Biochemist: This site on a SnoaL-like domain-containing protein from Pseudomonadota sets acidic side chains beside hydrophobic patches. How does an 83-residue minibinder accommodate both?

The target is: MKLPAPVQAFFDADKDPHGAPPVDAFAPDAIVRDEAKTHAGRAAIETWFRQAKEENQHSSEPLELSEDGGFTIVRAEVTGQFPSSPAMLTFKFKLDEDQIKELEITV

The starting binder is: MSELQREVERYLRLVREDRGSLRELAELLARILEKHGVPPEVSRRLVEAYERFGRGSGRSQKLFKIYLRQVVREFVARKEAEQ

This is the structural model for those sequences.
């Protein structure tokens, strides 16, 4: 499976239980949507990423890649310090000029 | 469809549709389990798991919803094996 470069950069960071926020993979005006909350811009995305890592110490392993309506969709197995580990989550990316413009995470 | 199966399907719908806070959904599941003979200490651990892992970021809340579904699946599998 071959991921687009910014998506690969995201998962390189998200695979590491202590990974640093992959802010350069995101466009400066990128948006992350997670549980009906919106995190806009690199600073907010950095805080969002760091908080999730601190809470779950998780590793995300991409297992499936697909495309639908201009979105890159990745199903990943998420393991970590939480009772449902391992769990499957869906990451839906909108890419622009080799950067992540939008990311939505669902079950 | 048995009474248990209907109760389980109703519960899973509530989780899927976010019909209630995660605390309320964990407490409801605990009551369902106790009704069907699961020891109270097991049910208390479910509510404790919410307090430890179900609060916080959206990622954590999403993972806790998956946990609730796993608990239901394990319970149903156990009941079916007893029959």
């Amino acid at each position: 499976m071959k991921l687009p470069a910014p998506v690969q950069a995201f998962f390189d960071a998200d695979k590491d239980p202590h990974g640093a926020p992959p802010v350069d993979a995101f466009a400066p005006d990128a948006i992350v949507r997670d549980e009906a909350k919106t995190h806009a811009g690199r600073a907010a995305i950095e805080t969002w990423f760091r908080q999730a890592k601190e809470e779950n110490q998780h590793s995300s392993e991409p297992l499936e890649l697909s495309e639908d309506g201009g979105f890159t969709i990745v199903r990943a197995e998420v393991t970590g310090q939480f009772p449902s580990s391992p769990a499957m989550l869906t990451f839906k990316f909108k890419l622009d000029e080799d950067q992540i413009k939008e990311l939505e995470i669902t079950v | 469809m048995s009474e248990l199966q209907r109760e389980v399907e109703r519960y899973l719908r509530l989780v899927r549709e976010d019909r209630g806070s995660l605390r309320e959904l964990a407490e409801l599941l605990a009551r369902i389990l106790e009704k069907h003979g699961v020891p109270p200490e097991v049910s208390r651990r479910l509510v404790e798991a919410y307090e430890r892992f179900g609060r916080g970021s959206g990622r954590s809340q999403k993972l806790f919803k998956i946990y609730l579904r796993q608990v239901v699946r394990e319970f149903v599998a156990r009941k079916e094996a007893e029959q």

Structural biologist: Mainly through its fourth helix and the preceding loop. Every structure and binding change here is computed, not measured.

Biochemist: Each trial builds on the working design, the best so far. Is R69K/Q70F affinity-enhancing, affinity-reducing or neutral?

Structural biologist: Strongly affinity-reducing, by prediction. On helix 4, Q70 hydrogen-bonds to the backbone of target S84, while R69 grazes target V107. Neither replacement keeps a steady contact, so the lost hydrogen bond is a plausible cause.

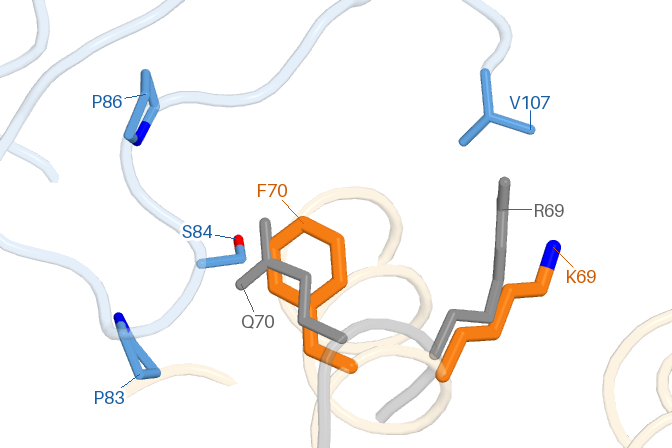
R69K/Q70F near target S84 and V107, with old side chains gray, new ones orange and target residues blue. Throughout, dashed lines are the polar contacts of just the one model drawn; only those that persist from model to model count as bonds in the text.

Biochemist: K62R/K65M/I66K would impair recognition. True?

Structural biologist: True, severely so in the prediction. Binder K62 and K65 form salt bridges with target E35, and I66 rests against target A87 and V107. The variant cannot be placed reliably, so a penalty for putting charge on that nonpolar patch is only an inference.

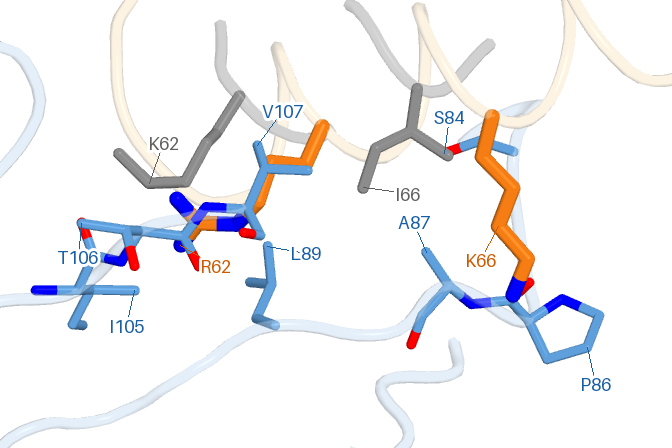
K62R and I66K, overlaid on the earlier pose, near target A87, I105 and V107.

Biochemist: I'm considering ordering K62R/Q70I. Does it bind better or worse?

Structural biologist: Predicted binding is far worse, again with an uncertain pose. Arginine may not fit where K62 reaches target I105, and isoleucine cannot make Q70's side-chain hydrogen bond.

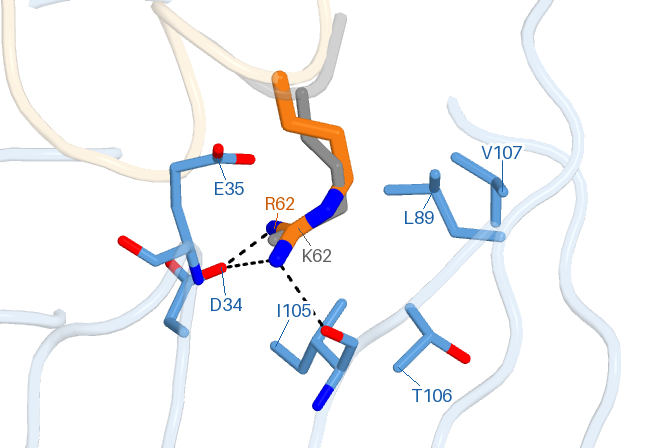
K62R near target D34, E35 and I105.

Biochemist: How would you categorise G56S/K65R?

Structural biologist: As sharply reducing predicted affinity. R65 keeps the salt bridge to target E35, and S56 in the loop touches target E55. Those contacts don't explain the drop; perhaps the loop needs glycine's backbone freedom.

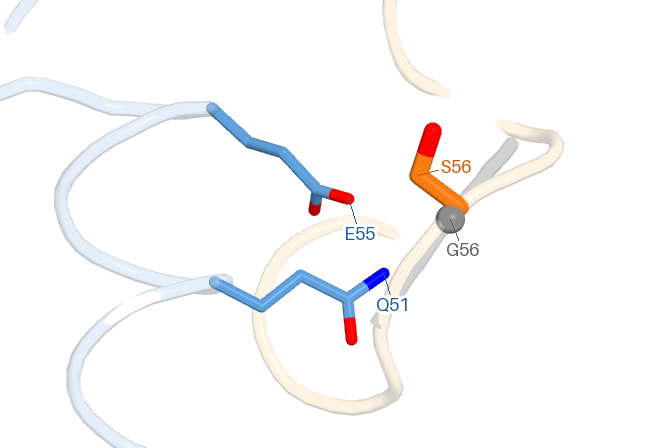
G56S near target Q51 and E55.

Biochemist: Suppose I say R59L/K62L impairs recognition.

Structural biologist: Not true; predicted recognition improves, and both mutations enter the working design. These helix 4 positions give up salt bridges to target D14, D34 and E35. L59 lies against target A52 and H58, L62 retains lysine's packing, including target L89 and I105, and binder G56 gains a backbone hydrogen bond to target K37. Leucines may fill this space without the cost of stripping water from charges, though neither is tested alone.

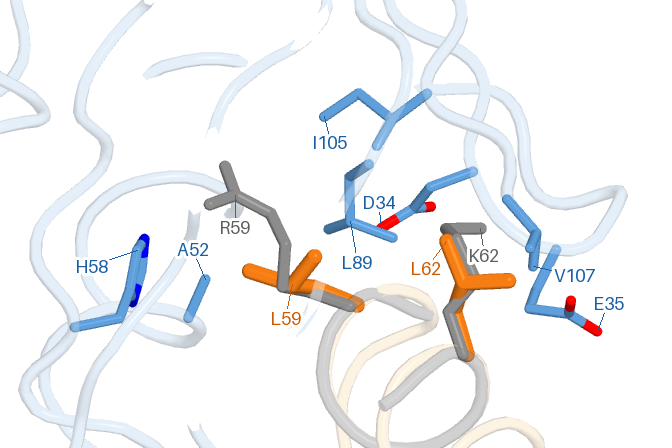
R59L/K62L near target A52, H58, L89 and I105.

Biochemist: Would S57Y/Y67W bind better or worse?

Structural biologist: Much worse, as modelled. Y57 reaches target H39 and W48, and W67 still covers target P83 and S84. However, serine's side-chain hydrogen bond to target E55 disappears, as does G56's to target K37, suggesting that the added bulk displaces the loop.

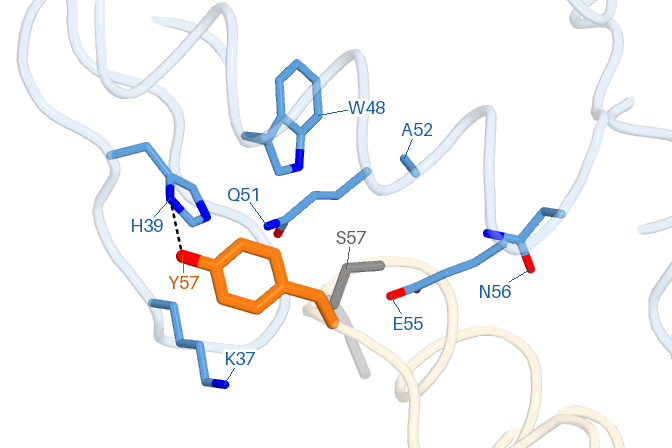
S57Y near target H39, W48 and E55.

Biochemist: Which category fits L62Y/Y67F?

Structural biologist: Affinity-reducing, by a large computed margin. Y62 loses leucine's contacts with target L89 and I105, whereas F67 keeps tyrosine's partners. A ring may fit position 62 poorly, although the missing hydroxyl at 67 could also matter.

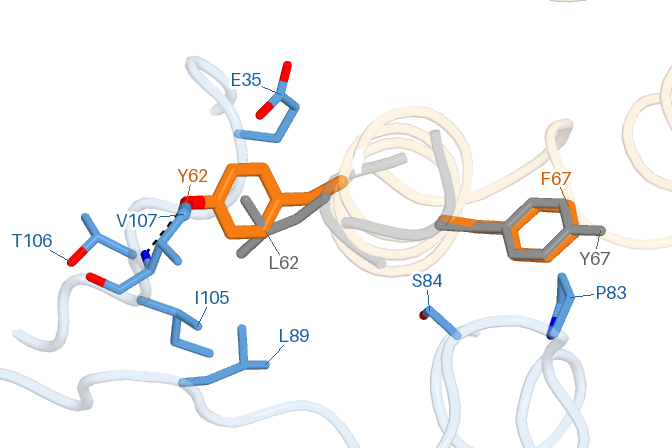
L62Y/Y67F near target P83, S84, L89 and I105.

Biochemist: True or false: L62F/L63D impairs recognition.

Structural biologist: True; the expected loss is large, and no dependable pose emerges. Binder L63 normally leans on target F82, where aspartate would probably bury an unpaired charge. Position 62 also receives another ring.

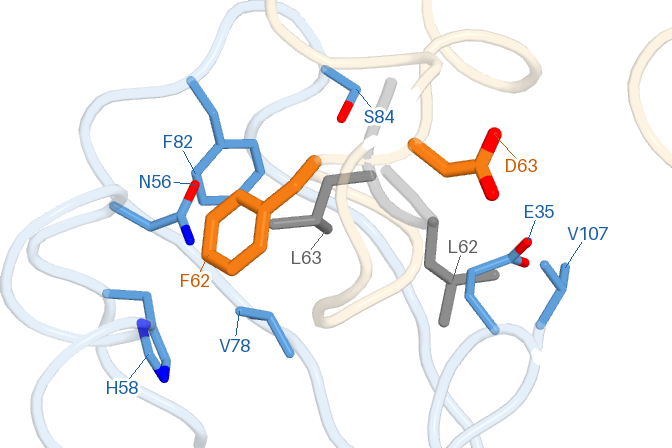
L62F/L63D, overlaid on the earlier pose, near target E35, F82 and V107.

Biochemist: If I order L63T/I66L, should I expect better or worse binding?

Structural biologist: Expect worse. T63 still meets target F82, but L66 keeps only target V107, losing S84 and A87. Binder Y67 and Q70 also let go of target S84, suggesting that this stretch of helix sits differently.

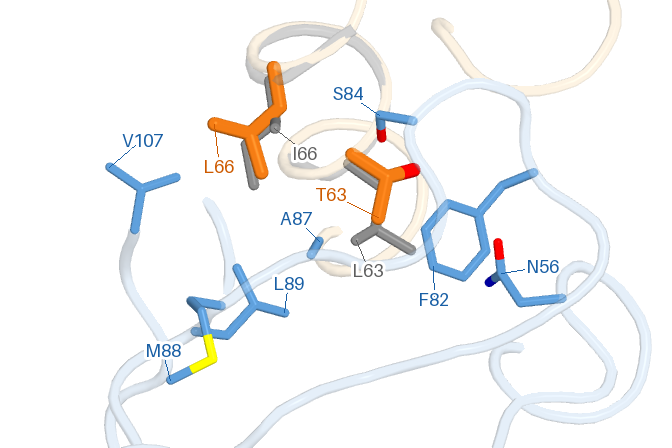
L63T/I66L near target F82, S84, A87 and V107.

Biochemist: Is V38A/F75L enhancing, reducing or neutral?

Structural biologist: It enhances predicted affinity, and both mutations are carried forward. Binder position 38 is in a loop and 75 on helix 4, and neither steadily touches the target before or after. The contacts don't explain this gain.

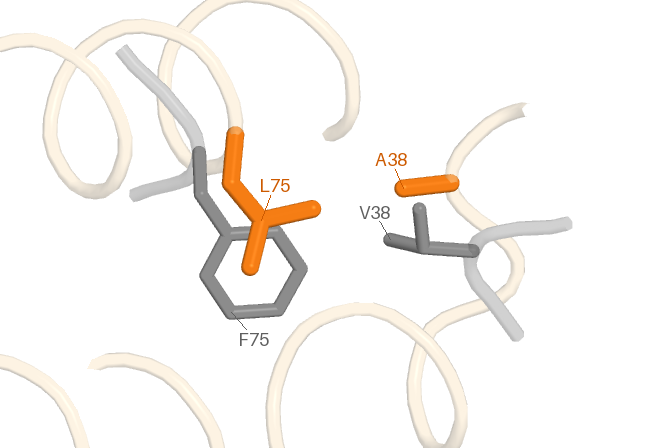
V38A/F75L, with no target residue close enough to draw.

Biochemist: D18I/F53Y/G58A would impair recognition. Is that so?

Structural biologist: Yes, greatly, according to the prediction. I18 removes a loop charge near target E35, Y53 on helix 3 hydrogen-bonds to target Q81's backbone, and A58 meets target D34 and K37. Yet G56 loses its bond to target K37, and L63 leaves target L89. The new contacts may come at the price of shifting the binder.

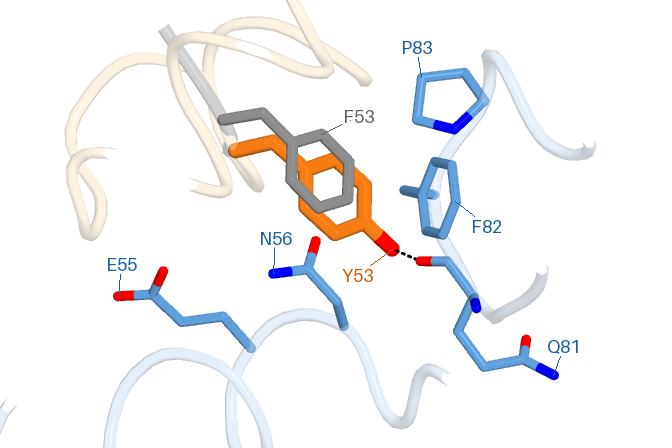
F53Y near target Q81, F82 and P83.

Biochemist: Does G56R/L62I/R69W bind better or worse than the working design?

Structural biologist: Worse; computed binding drops. R56 exchanges the hydrogen bond to target K37 for contact with target E55, I62 trades target T106 for D34, and W69 finds no lasting partner. The loop change may contribute, but it isn't isolated.

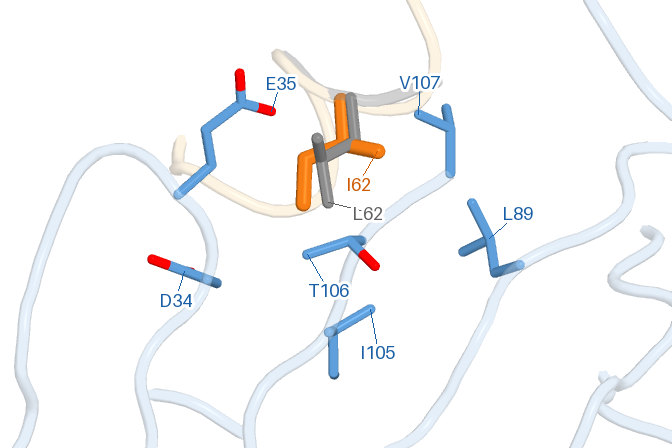
L62I near target D34, E35, I105 and T106.

Biochemist: How do you classify S57N/R69E/E74R?

Structural biologist: As affinity-enhancing in the prediction, so all three join the working design. N57 keeps the backbone hydrogen bond to target E55 and loses serine's side-chain one, but bonds to target W48's backbone and adds contact with target A52. That could explain the gain, though E69 and R74, which lack steady target contacts, might help through helix stability.

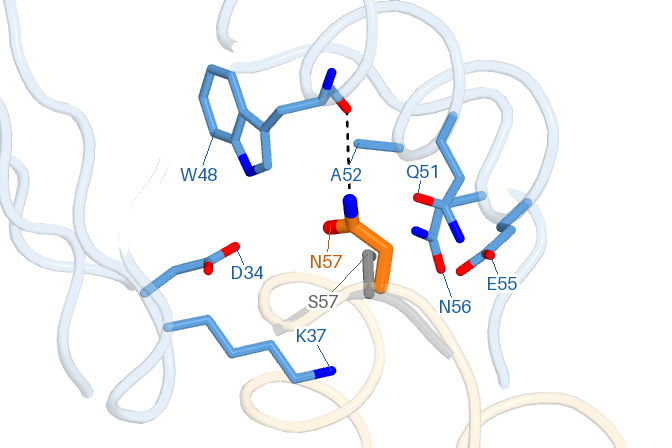
S57N near target W48, Q51, A52 and E55.

Biochemist: Is it true that F53L/S60N/L62N impairs recognition?

Structural biologist: It is, with a steep predicted decline. N60 preserves the hydrogen bonds to target E55 and N56, but L53 loses target F82, and N62 bonds to target I105's backbone instead of packing against that residue. The loop's bonds to target K37 and W48 also vanish. New hydrogen bonds from binder R52 apparently cannot compensate.

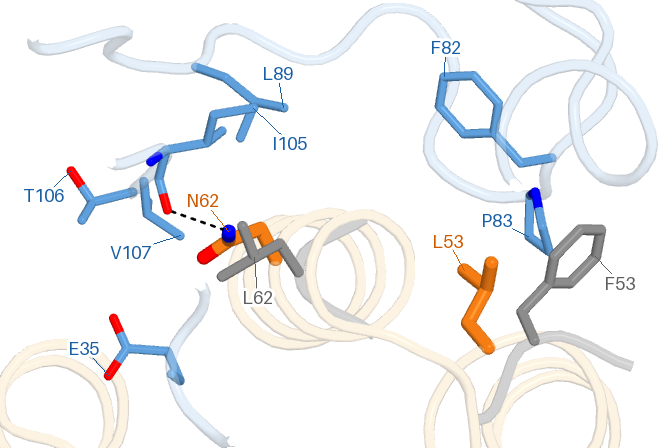
F53L and L62N near target F82, P83 and I105.

Biochemist: Would ordering N57R/G58K get me tighter or weaker binding?

Structural biologist: Much weaker, by prediction. R57 gives up the bond to target W48 and brings positive charge near target K37, which loses its bond to binder G56. K58 touches target D34, but repulsion and crowding probably outweigh that.

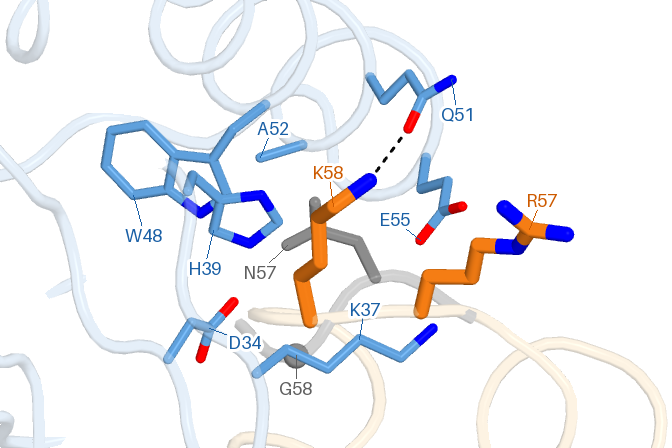
N57R/G58K near target D34, K37 and W48.

Biochemist: And the category for G56L/I66T/Y67F?

Structural biologist: Strongly affinity-reducing, as computed. T66 hydrogen-bonds to target S84 and F67 retains tyrosine's contacts, while L56 touches target E55 and forfeits the bond to target K37. This fits a preference for glycine at 56, although every replacement there comes with other mutations.

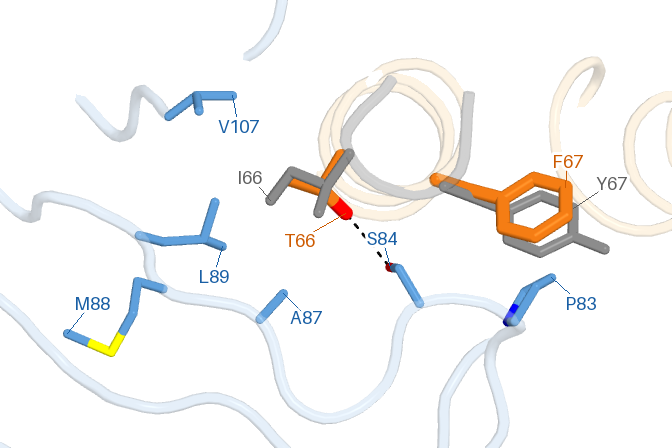
I66T and Y67F near target P83, S84, A87 and V107.

Biochemist: Which design comes out best overall?

Structural biologist: The one carrying V38A/S57N/R59L/K62L/R69E/E74R/F75L. Its predicted binding is far better than the starting binder's, and its interface is modelled with confidence.

Its sequence is: MSELQREVERYLRLVREDRGSLRELAELLARILEKHGAPPEVSRRLVEAYERFGRGNGLSQLLFKIYLEQVVRRLVARKEAEQ

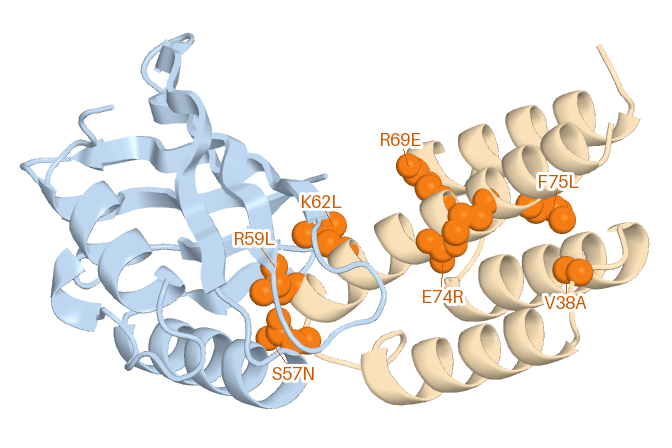
The final complex, with the target pale blue, the binder pale orange and side chains that differ from the start as orange spheres.

Biochemist: So what does this target want from a binder?

Structural biologist: The predictions favor an aliphatic face on helix 4: L59 against target A52 and H58, L62 against target I105, L63 against target F82 and L89, and I66 against target A87 and V107. The binder's aromatic F53 and Y67 cover the target loop around P83.

Polar contacts surround that face. Binder G56 and N57 hydrogen-bond to target K37 and W48 respectively, S60 to target E55 and N56, and Q70 to target S84, while K65 pairs with target E35.

The predictions disfavor bulky residues at binder positions 56 to 58, rings at 62, charges at 63 or 66, and hydrophobic replacements for Q70. Because the mutations come in groups, each single-position preference remains an inference.